Researcher: This site on the bacterial periplasmic divalent cation tolerance protein mixes acidic side chains and exposed loop backbone with aromatic and aliphatic surface. How does a nanobody satisfy both kinds of chemistry?

The target sequence is: MSSPPPLRLLFSTCPDPASAARIAQVLVEERLAACVSRLPGVHATYRWQDVVEQAEEVLLLIKTAADRIPALQQRLCELHPFDLPELIELEVAGGLPAYLQWVYAETREEP

The starting nanobody is: DVQLVESGGGLVQPGGSLRLSCAASGRTSSDYTYGWFRQAPGKAREFVVAINAFGITYDAVSLEGRFTISRDNAKNTVYLQINSLRPEDTAVYYCASYLSGFKGRKDLPEEYDYWGQGTLVTVSS

Structure prediction before any mutation:
Amino acid sequence: MSSPPPLRLLFSTCPDPASAARIAQVLVEERLAACVSRLPGVHATYRWQDVVEQAEEVLLLIKTAADRIPALQQRLCELHPFDLPELIELEVAGGLPAYLQWVYAETREEP
Amino acid sequence: DVQLVESGGGLVQPGGSLRLSCAASGRTSSDYTYGWFRQAPGKAREFVVAINAFGITYDAVSLEGRFTISRDNAKNTVYLQINSLRPEDTAVYYCASYLSGFKGRKDLPEEYDYWGQGTLVTVSS
Repeated sequence: MSSPPPLRLLFSTCPDPASAARIAQVLVEERLAACVSRLPGVHATYRWQDVVEQAEEVLLLIKTAADRIPALQQRLCELHPFDLPELIELEVAGGLPAYLQWVYAETREEP
Repeated sequence: DVQLVESGGGLVQPGGSLRLSCAASGRTSSDYTYGWFRQAPGKAREFVVAINAFGITYDAVSLEGRFTISRDNAKNTVYLQINSLRPEDTAVYYCASYLSGFKGRKDLPEEYDYWGQGTLVTVSS
């Protein structure tokens, strides 16, 4: 029996729904991610240029395999309007086996 | 502080190519984001393409990749290569810059602190 493939969940945030939708579309089309969930209505509070600011953003939840991460990071930076995009990576400790295998299968570079 | 001077505009034929230059002087740094914007007569200023401090480029989707930005940090100069020119590309083209960082929006003119005077590109019909 083989071990589950190493999978990752990543968080990113976009300033608007259009950029979020474009990033989600491209990452899935290029098999850099199996699924990208977009959550609107996220309110970020942060310090920038010595001012505490707030902004409404769209959260991206990106499901992918560990071996796709370097290409995903590069592509995200190319698609993202922010100078410093948020991208945080979490290990997937487990899950429904058929779902995890689906994530792995959909992130293979195809012929 | 920072002064930006565009050059290279002029009259071109449809389908032609043109390379614009933006010379930066004053307090310049590899830490700046540089962008090109354009404004056609009677229209709002429109984002074209930008390059940030890490060399990552970001372009307007509607322009179909016909516009390419590059920078030469040794010469403090940023270039805009325009290919397959169309009459609707006729506009004044502006170079702009701001210090790269965090939530900086490369595609918003409000983010840019320094602006050039513009250079006119006319594509004949």

Modeller: Mostly through CDR3, with support from CDR2 and CDR1. Every structure and binding change here is a computed prediction, not an observation. Numbering is sequential along each chain. Each swap is in the nanobody, and each design is compared with the baseline, the best so far.

Researcher: So if I introduce F102L in CDR3, does binding go down?

Modeller: Yes, it is predicted to drop. Leucine keeps phenylalanine's contacts with the target's Y46 and W48 and its backbone hydrogen bond to L84, and even adds packing against L84. The contacts don't explain the loss.

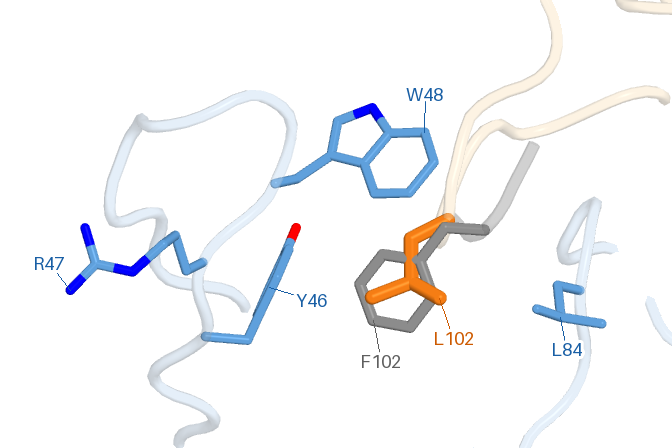
F102L near target Y46, W48 and L84, with the old side chain gray, the new one orange and target residues blue. In every panel, a dashed line is a polar contact in that particular model; some don't hold up in repeat predictions, and the text doesn't count them.

Researcher: Can G101N, next door, be regarded as beneficial?

Modeller: No, it is predicted to be detrimental. The backbone bond to target D83 stays, and asparagine adds a hydrogen bond to W48. Burying a polar amide may cost more than that bond repays.

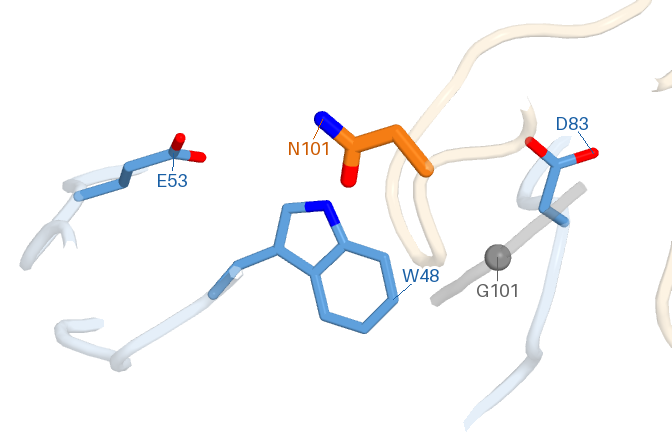
G101N with target W48, E53 and D83.

Researcher: Would the nanobody bind better or worse after R105K in CDR3?

Modeller: Worse, by prediction. Lysine keeps the salt bridge to target D16 and the contact with P15, but loses P81 and F82. Charge alone seems insufficient, and arginine's broad, flat tip probably covers this surface better.

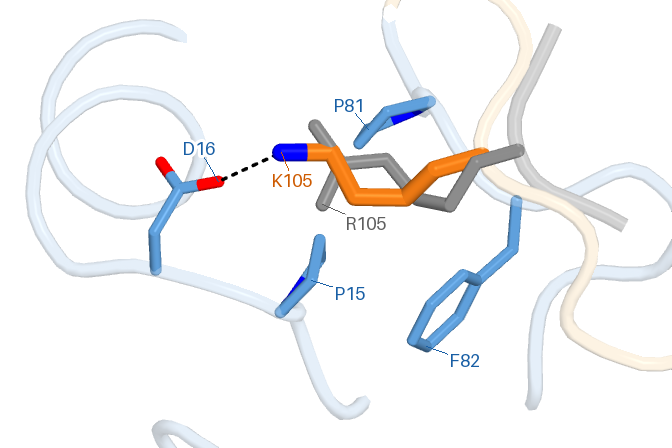
R105K with target P15, D16, P81 and F82.

Researcher: If I introduce F54S/F102Y, does binding go down?

Modeller: No, it is expected to hold steady. In CDR2, F54 only grazes target D83, and serine makes no lasting contact. Tyrosine at 102 preserves the contacts with target Y46 and W48 and adds L84. The baseline stays.

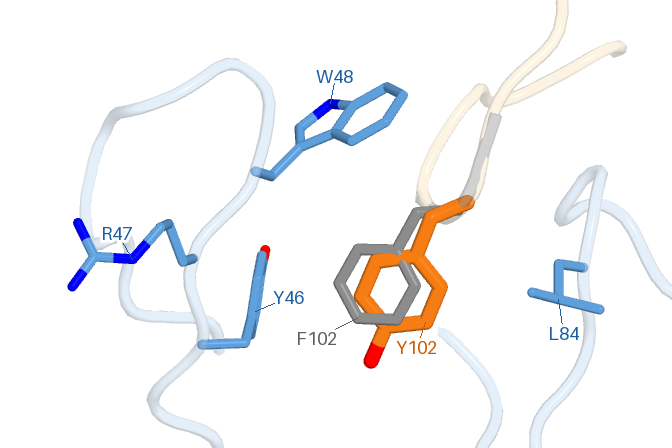
F102Y with target Y46, W48 and L84.

Researcher: Is N52S/F102L beneficial for engaging the target?

Modeller: Yes, the predictions say so, and it becomes the baseline. In CDR2, N52 hardly reaches target D83, whereas the smaller serine nestles against it and hydrogen-bonds to its backbone. L102 again meets target Y46, W48 and L84, and the nanobody's F54 settles against W48, D83 and L84. Since F102L alone is unfavorable, the gain presumably comes from serine or from the combination.

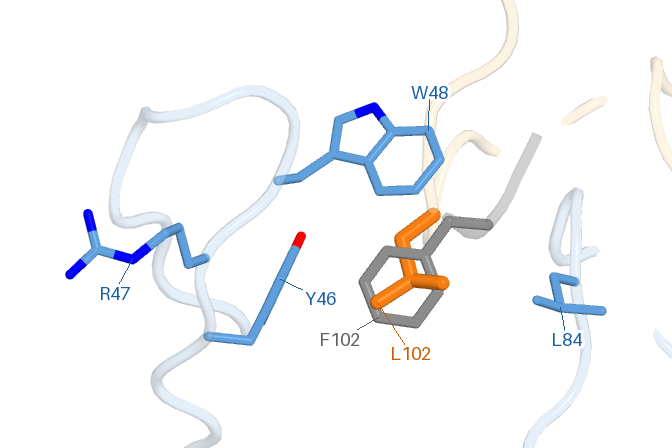
F102L with target Y46, W48 and L84.

Researcher: Would binding be better or worse after T33S/R105P?

Modeller: Far worse, in the model. CDR1 loses the T33 hydrogen bond to target D83. Proline gives up the D16 salt bridge and the contacts with P15 and F82, and just brushes P81. Either swap could contribute.

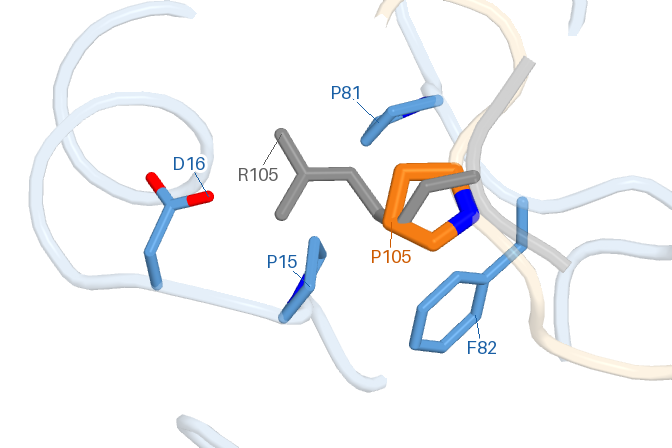
R105P with target P15, D16, P81 and F82.

Researcher: So if I introduce R105F alone, does binding go down?

Modeller: Yes, predicted binding drops sharply. The complex has no reliable placement, so I can't describe new contacts. A phenyl ring is flat like arginine's tip, but cannot pair with the charge on target D16.

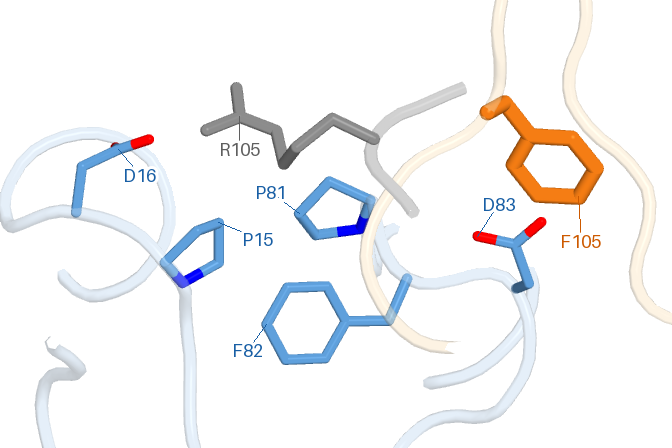
R105F with target P15, D16, P81, F82 and D83.

Researcher: Can F54L/R105G be regarded as beneficial?

Modeller: No, it is predicted to be highly detrimental, again with an uncertain binding arrangement. It replaces the ring lying against target W48, D83 and L84 and removes arginine's side chain. The other swaps at 105 make me suspect the latter, but this design can't separate them.

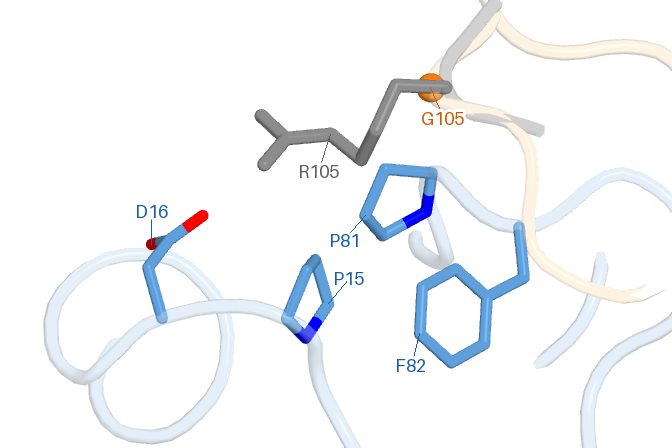
R105G with target P15, D16, P81 and F82.

Researcher: Would S52T bind better or worse?

Modeller: Worse, according to the model. Threonine keeps serine's contacts with target D83, but the nanobody's K106 loses its packing there, while its Y58 picks up target E78. The added methyl may crowd a tight spot.

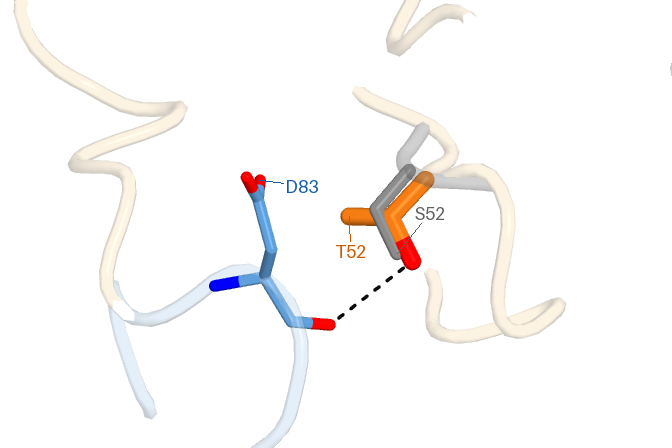
S52T with target D83.

Researcher: If I introduce S52T/K106G, does binding go down?

Modeller: Yes, the predicted fall is steep, with no trustworthy pose. In the baseline, K106 of CDR3 hydrogen-bonds to the backbone of target H80, P81 and F82, and glycine has no side chain to offer. The loss exceeds that of S52T alone, which implicates K106G.

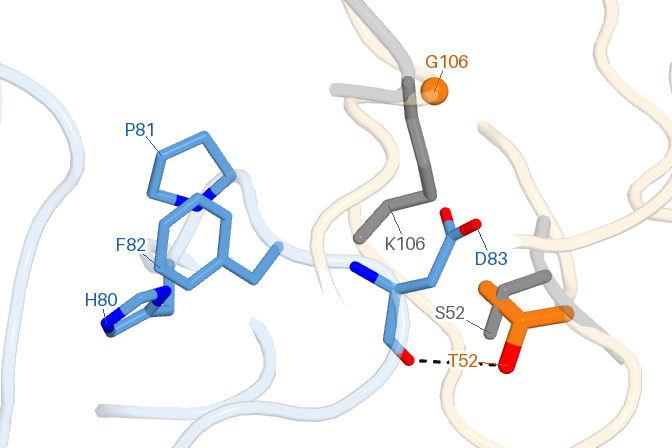
K106G and S52T with target H80, P81, F82 and D83.

Researcher: Is Y58L in CDR2 beneficial?

Modeller: Yes, it is predicted to help, and it joins the baseline. Tyrosine lies against target L79, H80 and P81, while leucine touches just L79 and P81. A compact aliphatic group may fit this helix end more comfortably, though the contacts alone don't show why.

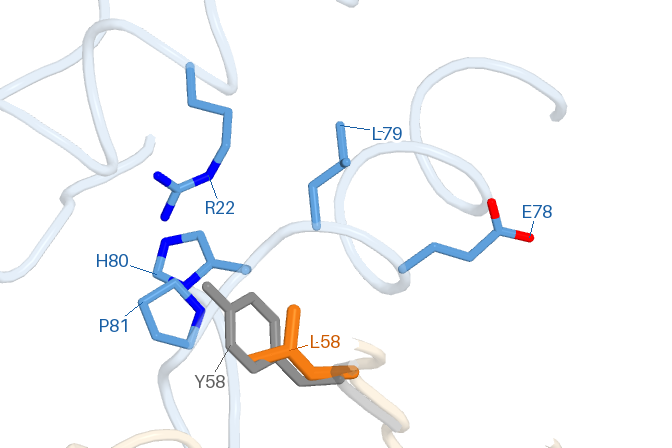
Y58L with target R22, E78, L79, H80 and P81.

Researcher: Better or worse after K106I?

Modeller: Worse, as modelled. Isoleucine retains the main-chain bond to target P81 and the contact with D83, but loses lysine's side-chain bonds to the H80–F82 backbone. Those carbonyl oxygens probably want a positively charged donor.

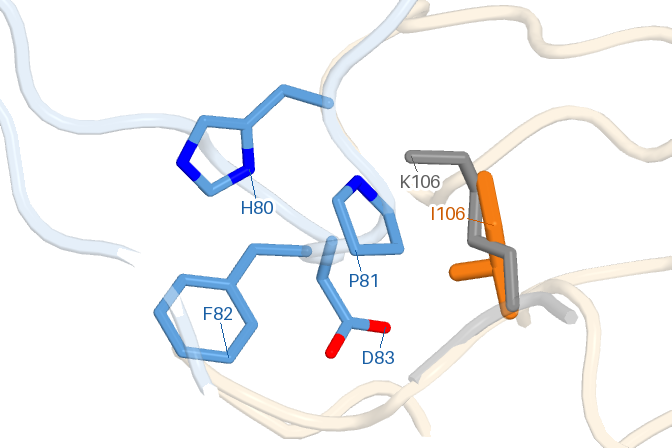
K106I with target H80, P81, F82 and D83.

Researcher: So if I introduce Y32F/L102P, does binding go down?

Modeller: No, it should hold steady, so the baseline stands. Neither ring at CDR1 position 32 has a persistent target contact. Proline keeps leucine's contacts with target Y46, W48 and L84, suggesting that this patch accepts different nonpolar shapes.

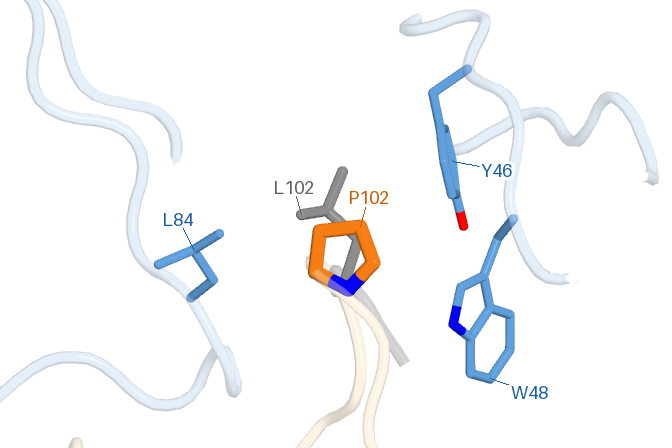
L102P with target Y46, W48 and L84.

Researcher: Can D59E in CDR2 be regarded as beneficial?

Modeller: No, it is predicted to be inconsequential and isn't kept. Both acids only skim target E78, so the extra length finds no partner.

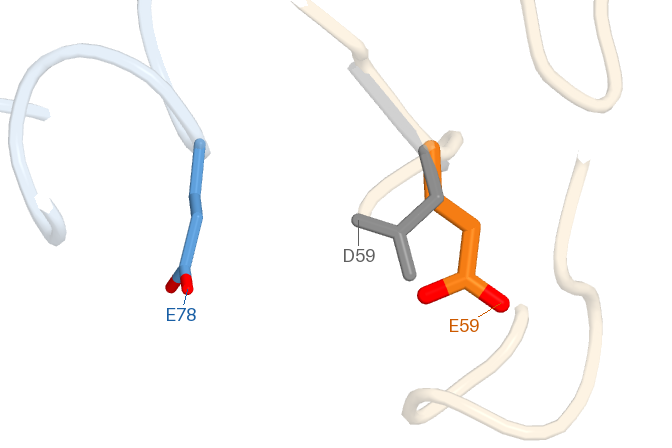
D59E with target E78.

Researcher: Would L102Y/K106A bind better or worse?

Modeller: Much worse, by prediction. Tyrosine still meets target Y46, W48 and L84, but the backbone bond to L84 goes. Alanine loses the bonds to target H80–F82 and scarcely reaches P81 or D83. That fits a need for lysine, though tyrosine may share the blame.

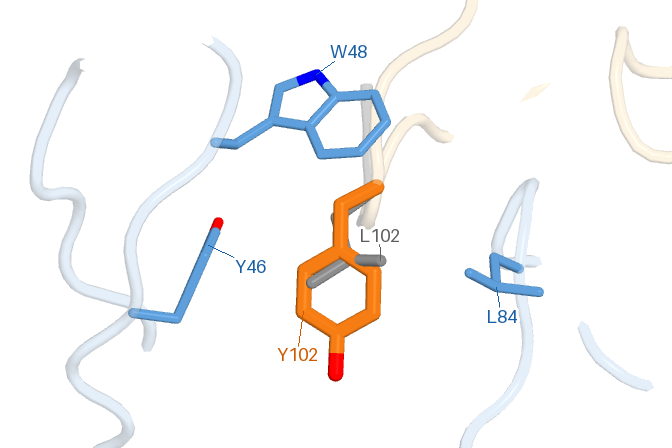
L102Y with target Y46, W48 and L84.

Researcher: If I introduce L58F/L102Y, does binding go down?

Modeller: Yes, a large drop is predicted. Phenylalanine regains target H80, and Y102 keeps all of leucine's contacts, so missing contacts don't explain it. A ring at 58 may again be unwelcome, but neither swap is isolated.

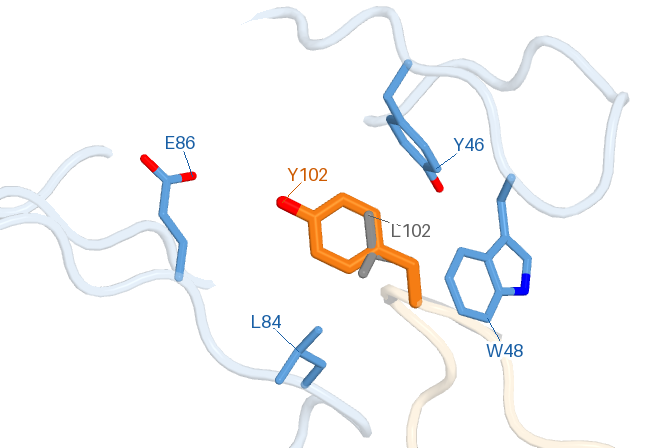
L102Y with target Y46, W48, L84 and E86.

Researcher: Is S52R/R105H beneficial?

Modeller: No, it is expected to be strongly detrimental. R52 trades the bond to target D83's backbone for bonds to the backbone of C77, H80 and F82. Meanwhile the nanobody's L58 leaves target L79 and P81, and its I56 leaves P85, as though the bulk displaces CDR2. H105 touches target P15 and P81 but loses F82 and the D16 salt bridge.

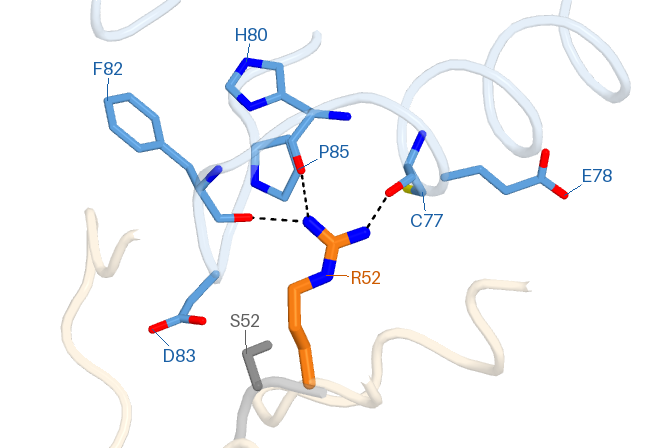
S52R with target C77, H80, F82 and D83.

Researcher: Would binding be better or worse after Y98R/G101A in CDR3?

Modeller: Better, the model predicts, and both enter the baseline. Arginine replaces tyrosine's hydrogen bond and packing at target D83 with a salt bridge, and alanine keeps glycine's backbone bond to D83. The nanobody's K103 gains target A55, while L58 and R105 lose target P81 and L102 loses its backbone bond to L84. Charge pairing plausibly outweighs those losses, but the credit belongs to the pair.

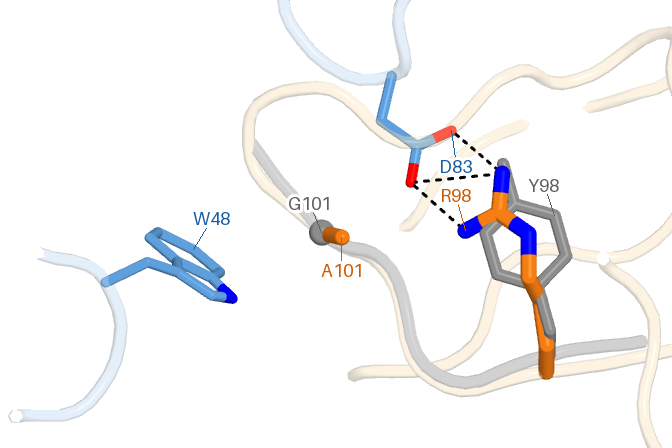
G101A and Y98R with target W48 and D83.

Researcher: So if I introduce L102R, does binding go down?

Modeller: Yes, it is predicted to drop. Arginine keeps target Y46, W48 and L84, and adds a bond to L84's backbone and a salt bridge to E86. The cost of drawing a charge out of water onto this nonpolar patch may exceed the reward.

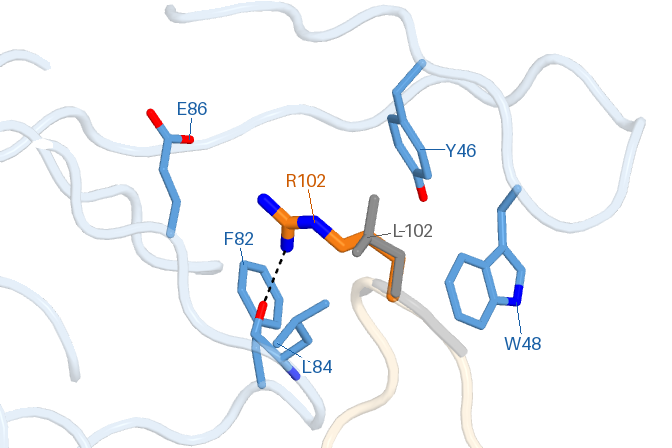
L102R with target Y46, W48, L84 and E86.

Researcher: Which design is best overall?

Modeller: The one carrying N52S/Y58L/Y98R/G101A/F102L. It is predicted to bind far better than the start, with a confidently modelled interface.

Its sequence is: DVQLVESGGGLVQPGGSLRLSCAASGRTSSDYTYGWFRQAPGKAREFVVAISAFGITLDAVSLEGRFTISRDNAKNTVYLQINSLRPEDTAVYYCASRLSALKGRKDLPEEYDYWGQGTLVTVSS

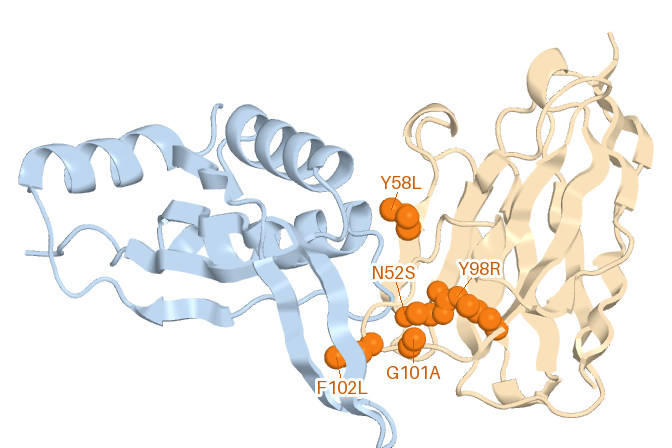
The final complex, with the target pale blue, the nanobody pale orange and the side chains that differ from the start as orange spheres.

Researcher: What does this target want from a binder?

Modeller: The predictions favor surrounding target D83 with partners: the nanobody's T33, a small S52, a positive R98 and the backbone at 101 and 104. They favor arginine at 105, pairing with target D16 while covering P15 and F82, and lysine at 106 for the H80–F82 backbone. The nanobody's K103 also pairs with target E57 throughout, though no swap probes it.

For the nonpolar surfaces, they favor an uncharged, hydrophobic residue at 102 against target Y46, W48 and L84, with F54 alongside, and leucine rather than a ring at 58 against target L79. Avoid replacing R105 or K106, enlarging S52, or putting asparagine at 101 or arginine at 102. Extra hydrogen bonds and salt bridges do not reliably improve predicted binding, and they seem least useful where the target presents a nonpolar face.